The target is a DUF433 domain-containing protein from Terriglobia.

Target sequence: MASLDWSQCPAVESISGKVSGAWVFRDTRMPVSIVFENLEAGLTVEEVMEEFDVTRDQLNAVLEFVAHSLEAPPPVSTLTGSSPSADARSL

Starting antibody Fv, numbered sequentially along each chain: VH: EVQLLESGGGLVQPGGSLRLSCAASGFTFRYAVMAWVRQAPGKGLEWVSRILLKGKIIHYADSVKGRFTISRDNSKNTLYLQMNSLRAEDTAVYYCAGTELPMEDPDTGQETGQTFHWGQGTLVTVSS VL: DIQMTQSPSSLSASVGDRVTITCRASQSISSYLAWYQQKPGKAPKLLIYKASTLHTGVPSRFSGSGSGTEFSLTISGLQPDDFATYYCQQYSSSPYTFGQGTKVEIK

Predicted complex (target, then binder):
Amino acid sequence: MASLDWSQCPAVESISGKVSGAWVFRDTRMPVSIVFENLEAGLTVEEVMEEFDVTRDQLNAVLEFVAHSLEAPPPVSTLTGSSPSADARSL
Amino acid sequence: EVQLLESGGGLVQPGGSLRLSCAASGFTFRYAVMAWVRQAPGKGLEWVSRILLKGKIIHYADSVKGRFTISRDNSKNTLYLQMNSLRAEDTAVYYCAGTELPMEDPDTGQETGQTFHWGQGTLVTVSS
Amino acid sequence: DIQMTQSPSSLSASVGDRVTITCRASQSISSYLAWYQQKPGKAPKLLIYKASTLHTGVPSRFSGSGSGTEFSLTISGLQPDDFATYYCQQYSSSPYTFGQGTKVEIK
């Protein structure tokens, strides 16, 4: 799977020994992936912010980074696979 | 083994109250969205209420708003439904249901199971 | 409130048949739709969520499709264990309403 270079996103960090080195919002232990998975699962932005203690500025910074990364054409290589998502809102 | 065990159902007169409990085990309760769904005898499923992880975000069906209160105690792995001002149309089997959100324990790195589970239900009968 | 209408209300089928149940929403719910199976005296079981994603452990003969307002559940090669009542549920907006159910019976 081709991935973004998250080291270029100022709002996130990866630190050895912190959440197993996952990309988290800077100065937190909250994985960015968990936030995206729960938005995809159908939680609203407001629900994610409250349940995961994520600020609007943190979310906007990550969204802006992703949006900017999509302004250039993809590399010629084929993208493969993605993480499964769970949909907890069905209840 | 995941278990959701409802209790507190019974026979009550109109205008009465009951408190339902749902004891949860076998999954990480604090990472689950919890809900109550009911089914009147011989009828279909009716969504009643949901409550998110911290117990702060709560939604109700219009038919129960103002009369029912959902709550959770994450230290006891228990979901509650306080039912007041009961009516005959509230007669149903009440199911506790839950689904884990994707989460990772920040201390151990262990991920939640992505589980969707229902209890076996507890019968509430409202009749005079 | 979003109304969910299932069709048919009941059907009779034989083992091995292909069965399709439809669910229509009164307004767009994107892909926020789940399918449940329920047998008499038992709690419902989740089969499919997000319109087309099979829940873990659900046999591949079950499939879901659709988005917006029209959805379907298909059982390819009906088995004896599949005779049950099926419900759709939208979870796009509260209240998270169910369809009225479709009973699948042995012919």

Nothing here has been measured; all structures and effects on binding are a model's predictions.

## Variant 1

VH E100S is expected to weaken binding relative to the starting design, our first reference. Glu100, in CDR-H3, has no stable contact with the target, and the serine variant cannot be placed reliably. The glutamate may support the loop's shape, but the contacts do not explain the loss.

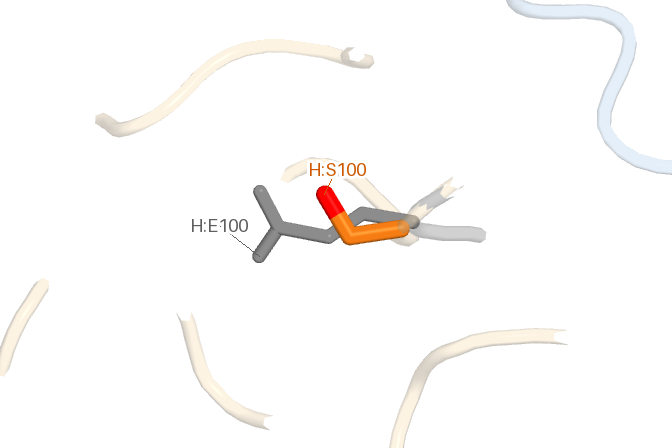
VH E100S has no target residue near enough to draw; close-ups show old side chains in gray, new ones in orange and target residues in blue. In every panel, a dashed line is a polar contact in that particular model; the text counts only contacts that most of the models share.

## Variant 2

With VH L52H/L53I/Q114W, predicted binding weakens, and the reference stands. In CDR-H2, Leu52 rests against target Glu47 and Glu51, while the Leu53 backbone hydrogen-bonds to Glu51. In CDR-H3, Gln114 touches target Ala86. The variant's pose is too uncertain to show which replacement does the harm.

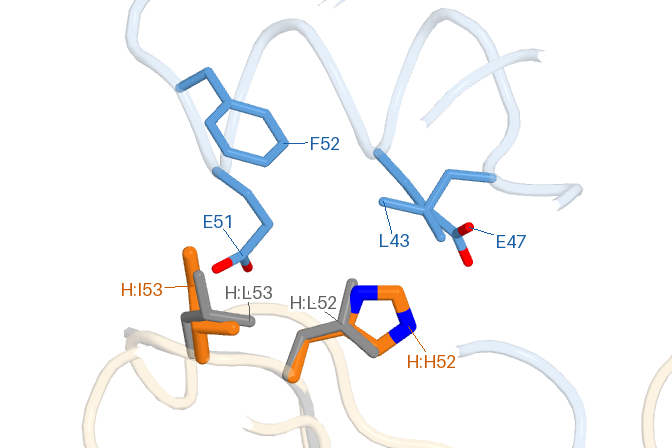
VH L52H/L53I is overlaid on the reference pose beside target Leu43, Glu47, Glu51 and Phe52.

## Variant 3

The VH G113K variant is modelled as a better binder and becomes the reference. Neither glycine nor lysine makes a lasting target contact from this CDR-H3 position. Lysine might restrain the loop or complement the acidic target from a distance, but both ideas are conjecture.

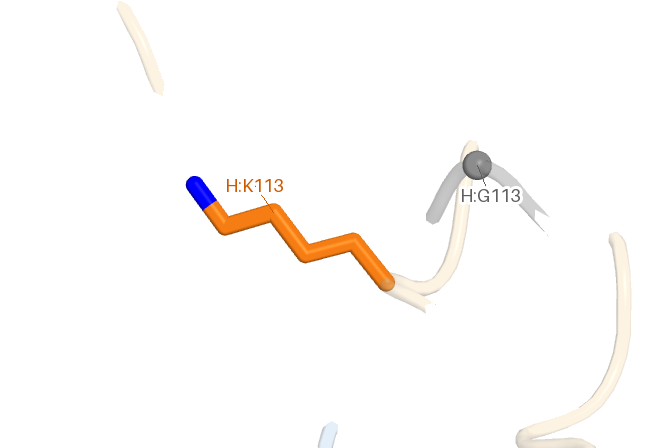
VH G113K is shown in the new pose, with no target residue in range.

## Variant 4

VH E111I with VL Y32F is predicted to bind more tightly, and both replacements carry forward. VH Glu111 sits against the like-charged target Glu37; isoleucine keeps that contact without the charge and also reaches target Ile34. VL Tyr32 meets only target Gly42, whereas phenylalanine lies across Glu40, Ala41 and Gly42. VL Lys50 also gains packing against Glu40. Less repulsion and broader packing plausibly help, though the two replacements cannot be credited separately.

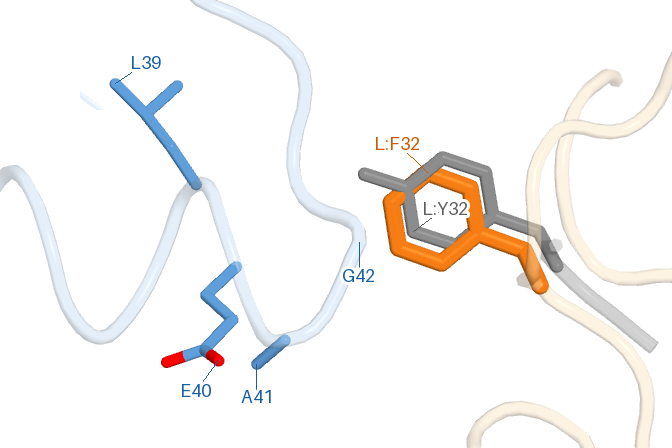
VL Y32F appears beside target Leu39, Glu40, Ala41 and Gly42.

## Variant 5

For VH R50E/L52Y with VL F32V, predicted affinity is severely compromised. Reversing the charge of VH Arg50 removes its salt bridge to target Glu47. The small VL Val32 only grazes target Ala41 and Gly42, and VL Lys50 loses its hydrogen bond to the target Glu40 backbone. VH Tyr52 adds contact with target Leu43 and a hydrogen bond to Glu47, apparently too little to compensate.

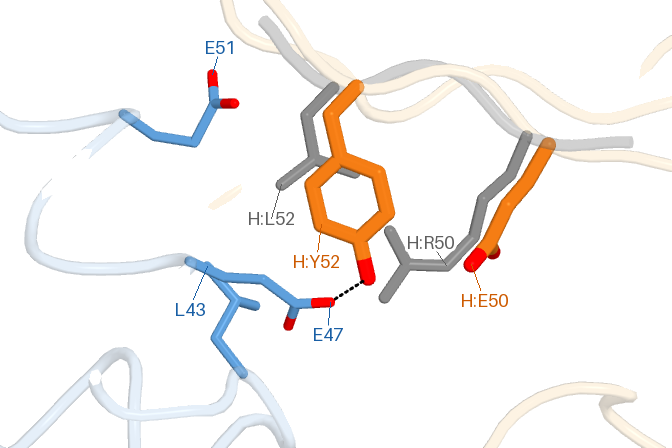
VH R50E/L52Y is shown with target Leu43, Glu47 and Glu51.

## Variant 6

After VH L52N with VL K50N, modelled binding moves sharply downward. VH Asn52 hydrogen-bonds to target Glu51 but gives up leucine's contact with Glu47, and nearby VH Lys54 loses its Glu50 salt bridge and its hold on Glu51. VL Asn50, shorter than lysine and neutral, lets go of target Glu40 entirely. One new hydrogen bond seems a poor trade for these charge pairs.

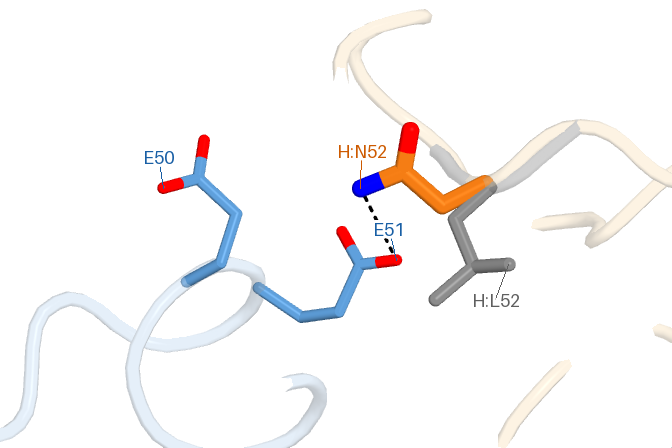
VH L52N is shown in the new pose with target Glu50 and Glu51.

## Variant 7

VH R30T/E104L with VL I29V is expected to improve binding, and all three replacements enter the reference. VH position 30 and VL position 29 make no persistent target contact before or after. VH Leu104 touches target Val19 and Pro31, just as glutamate does. Leucine should suit this nonpolar patch better because it has no charge to desolvate, although its contribution is not isolated.

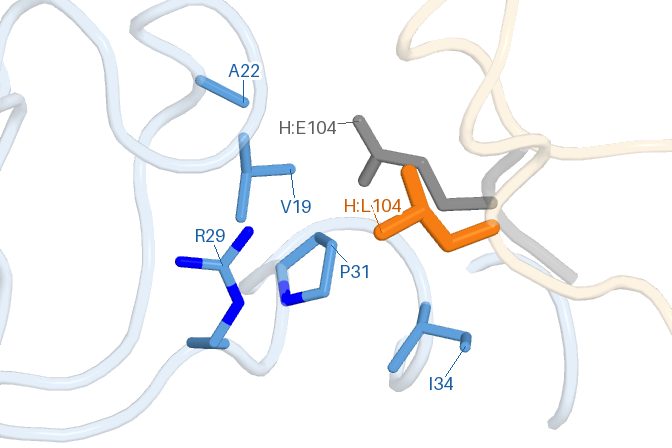
VH E104L appears among target Val19, Ala22, Arg29, Pro31 and Ile34.

## Variant 8

With VH Q110E, computed binding holds about steady, so the reference keeps glutamine. Neither side chain engages the target consistently, which may be why an added negative charge is tolerated here.

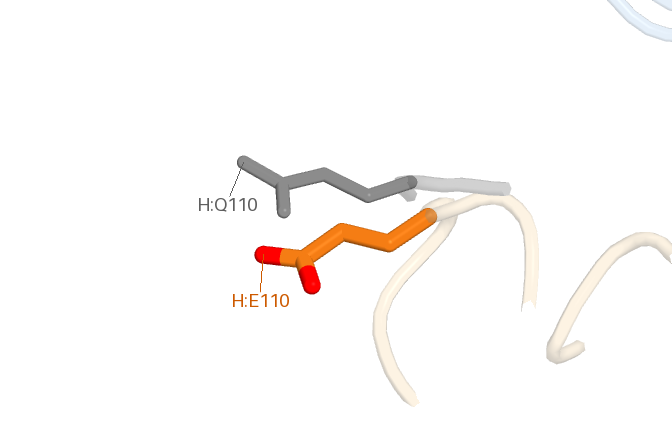
VH Q110E is shown with no target residue close enough to include.

## Variant 9

The variant combining VH R50L/L101F with VL Y91D is predicted to be a far worse binder. In the reference, VH Arg50 pairs with target Glu47, VH Leu101 nestles against target Leu43 and Phe52, and VL Tyr91 brushes target Ala41 and Gly42. Leu50 cannot form a salt bridge, and Phe101 may crowd its site, but no trustworthy pose is available to confirm either cause.

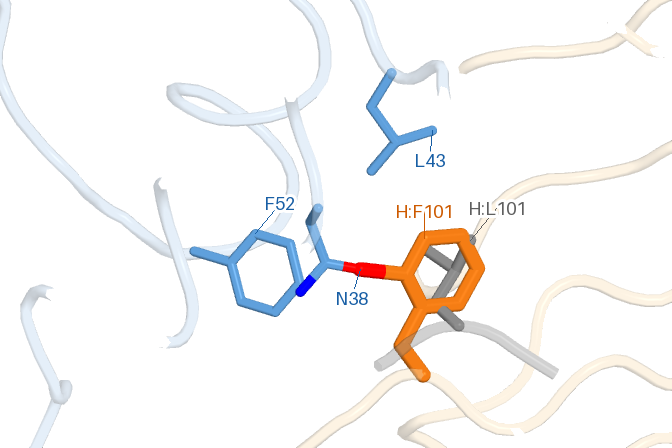
VH L101F is shown with target Asn38, Leu43 and Phe52.

## Variant 10

VH P102R is predicted to bind more loosely than the reference. Proline fits against target Glu37, Asn38 and Ala41. Arginine keeps the backbone hydrogen bond to Asn38 but packs only against Glu37, without forming a salt bridge. VH Leu53 and Ile111 also lose packing against target Glu51 and Pro31, respectively. This single replacement suggests that a compact, rigid ring matters more here than positive charge.

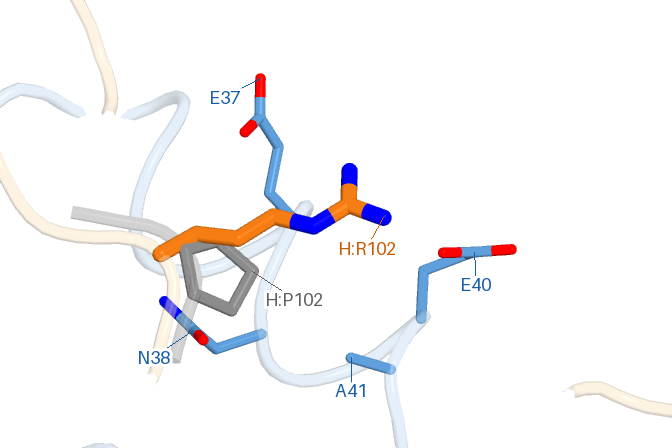
VH P102R appears beside target Glu37, Asn38, Glu40 and Ala41.

## Variant 11

For VH L53N/I111Y, computed affinity is greatly reduced. Asn53 retains the backbone hydrogen bond to target Glu51 but not leucine's packing. Tyr111 leaves target Pro31 and hydrogen-bonds to Ser33 and the Ile34 backbone. The pose shifts, separating VH Leu101 from target Phe52 and VH Pro102 from target Glu37, and breaking the salt bridge from VH Lys54 to target Glu50. The new bonds appear not to repay that wider disruption.

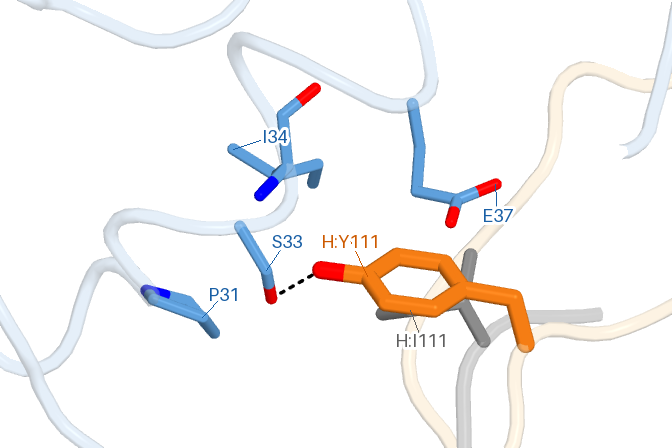
VH I111Y is shown in the new pose with target Pro31, Ser33, Ile34 and Glu37.

## Variant 12

After VH L53D/L104E, modelled binding falls steeply. Asp53 loses both the packing and the backbone hydrogen bond with target Glu51, placing a like charge beside it instead. Glu104 touches target Pro31 but misses Val19. The VH Lys54 bridge to target Glu50 and the VH Leu101 contact with target Phe52 vanish again. Both acids look ill suited, one facing another acid and the other a nonpolar patch.

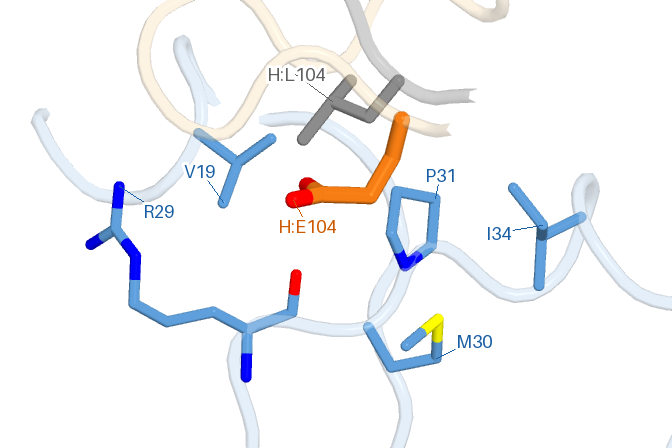
VH L104E appears among target Val19, Arg29, Met30, Pro31 and Ile34.

## Variant 13

VH P102V/L104F with VL K50Y is expected to weaken binding. VH Val102, like arginine earlier, keeps its backbone hydrogen bond but loses packing against target Asn38 and Ala41. VH Phe104 additionally reaches target Ile34, while VH Ile111 loses target Pro31 and Glu37, perhaps through competition for space. VL Tyr50 merely skims target Glu40, so the lost salt bridge may also contribute.

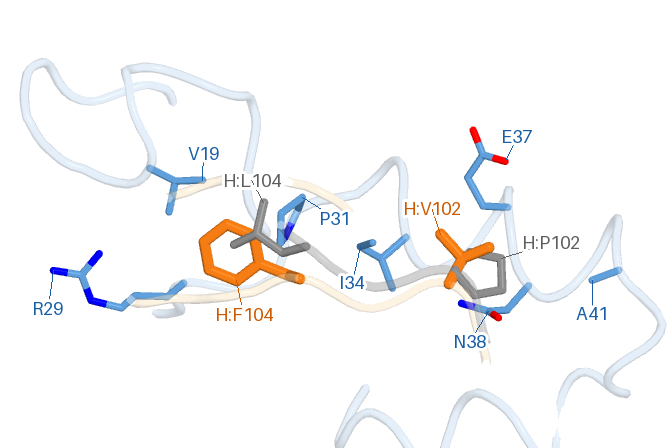
VH P102V/L104F is shown with target residues including Val19, Pro31, Ile34, Glu37 and Asn38.

## Variant 14

With VH R50P/L53P, predicted binding weakens greatly. Pro50 forfeits the salt bridge to target Glu47. Pro53 still touches target Glu51 but loses the backbone hydrogen bond, consistent with proline having no amide hydrogen to donate. VH Lys54 also loses its bridge to target Glu50, and VH Leu101 its contact with target Phe52, suggesting that the disturbance spreads.

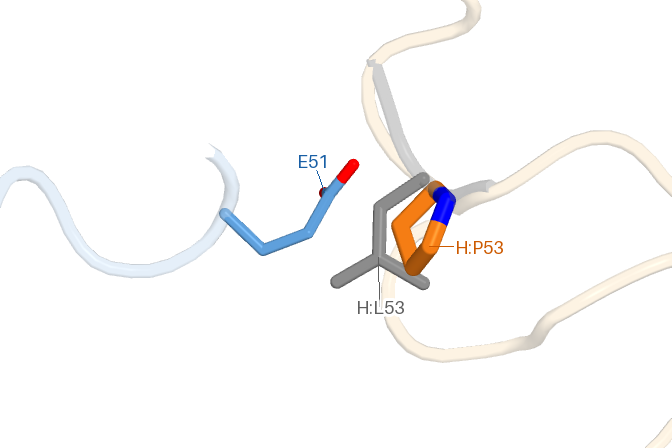
VH L53P appears beside target Glu51.

## Variant 15

The variant carrying VH I57D/G109Q and VL Y91F is modelled as a worse binder. VH Ile57 lies against target Glu47 and Glu50, whereas aspartate loses that packing and brings a negative charge near Glu50. VH Gln109 gains hydrogen bonds to the target backbone at Val19 and Ser20, and VL Phe91 settles against target Gly42. These gains are probably outweighed by the repulsion and by the same losses at VH Lys54 and Leu101 as in the previous variant.

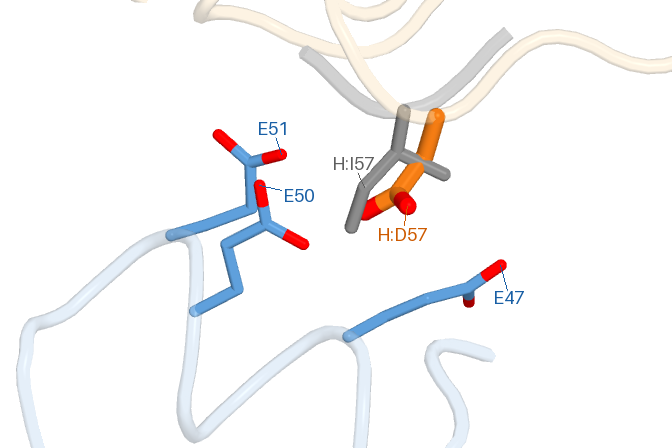
VH I57D is shown with target Glu47, Glu50 and Glu51.

## Variant 16

VH L52M/P102D with VL F32L is predicted to bind far more loosely. VH Met52 keeps leucine's contacts and adds target Leu43. VH Asp102 retains the backbone hydrogen bond but trades proline's packing for a like charge near target Glu37. VL Leu32 reaches only target Gly42, and VH Ile111 loses target Pro31. Repulsion and reduced coverage are the likeliest causes.

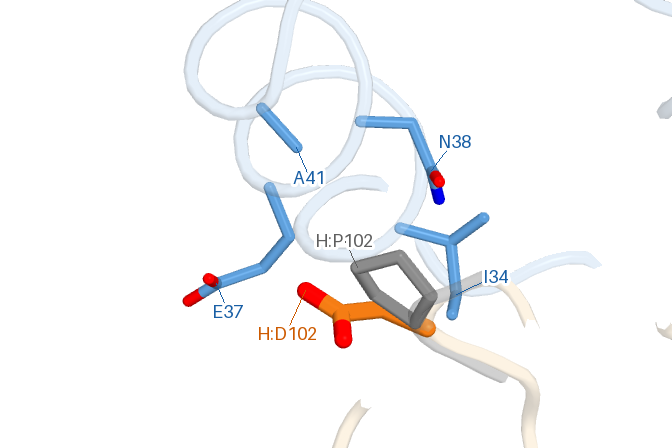
VH P102D appears beside target Ile34, Glu37, Asn38 and Ala41.

## Variant 17

For VL H55N/Y96F, predicted affinity is essentially unaltered, and neither replacement is kept. Both positions lack stable target contacts in the reference and the variant, which fits the neutral outcome.

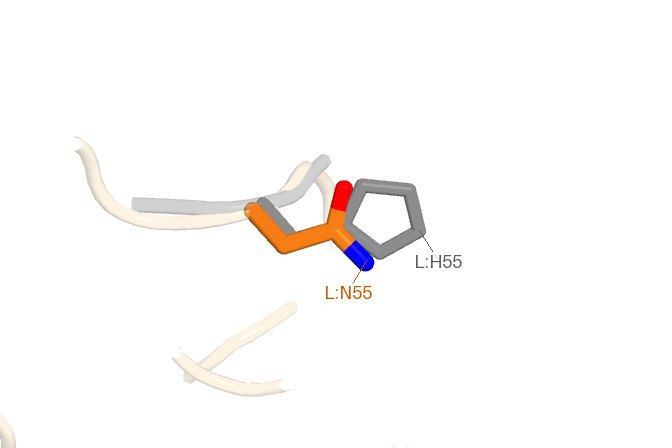
VL H55N is shown with no target residue within drawing range.

## The final design

The best design is variant 7, which carries VH R30T/E104L/E111I/G113K and VL I29V/Y32F. It is predicted to bind far better than the start, with moderate confidence in the modelled interface.

Final sequence: VH: EVQLLESGGGLVQPGGSLRLSCAASGFTFTYAVMAWVRQAPGKGLEWVSRILLKGKIIHYADSVKGRFTISRDNSKNTLYLQMNSLRAEDTAVYYCAGTELPMLDPDTGQITKQTFHWGQGTLVTVSS VL: DIQMTQSPSSLSASVGDRVTITCRASQSVSSFLAWYQQKPGKAPKLLIYKASTLHTGVPSRFSGSGSGTEFSLTISGLQPDDFATYYCQQYSSSPYTFGQGTKVEIK

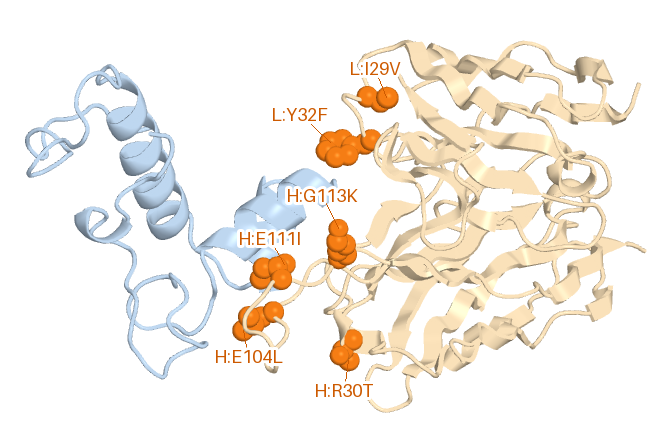
The final complex shows the target in pale blue and the binder in pale orange, with replaced side chains as orange spheres.

## What this target wants

The predictions favor positive side chains placed to pair with the target's acids: VH Arg50 with Glu47, VH Lys54 with Glu50 and Asp53, VH Lys56 with Glu50, and VL Lys50 with Glu40. Between them, aliphatic VH Leu52, Leu53 and Ile57 lie along the target's glutamates, while the backbone at VH positions 53 and 54 hydrogen-bonds to Glu51.

In CDR-H3, they favor nonpolar side chains: Leu101 and Met103 at target Phe52, Pro102 against the helix around target Asn38, Leu104 at target Val19 and Pro31, and Ile111 at target Pro31, Ile34 and Glu37. VL Phe32 adds a broad ring over target residues 40 to 42. Single replacements support VH Pro102 and, without a contact to explain them, Glu100 and Lys113; the other preferences rest on combined replacements or contacts alone.

The predictions argue against acids facing the target's glutamates or its nonpolar patch, against removing salt bridges or shrinking VL Phe32, and against proline where the backbone must donate a hydrogen bond. Extra contacts do not appear to pay when they displace existing ones.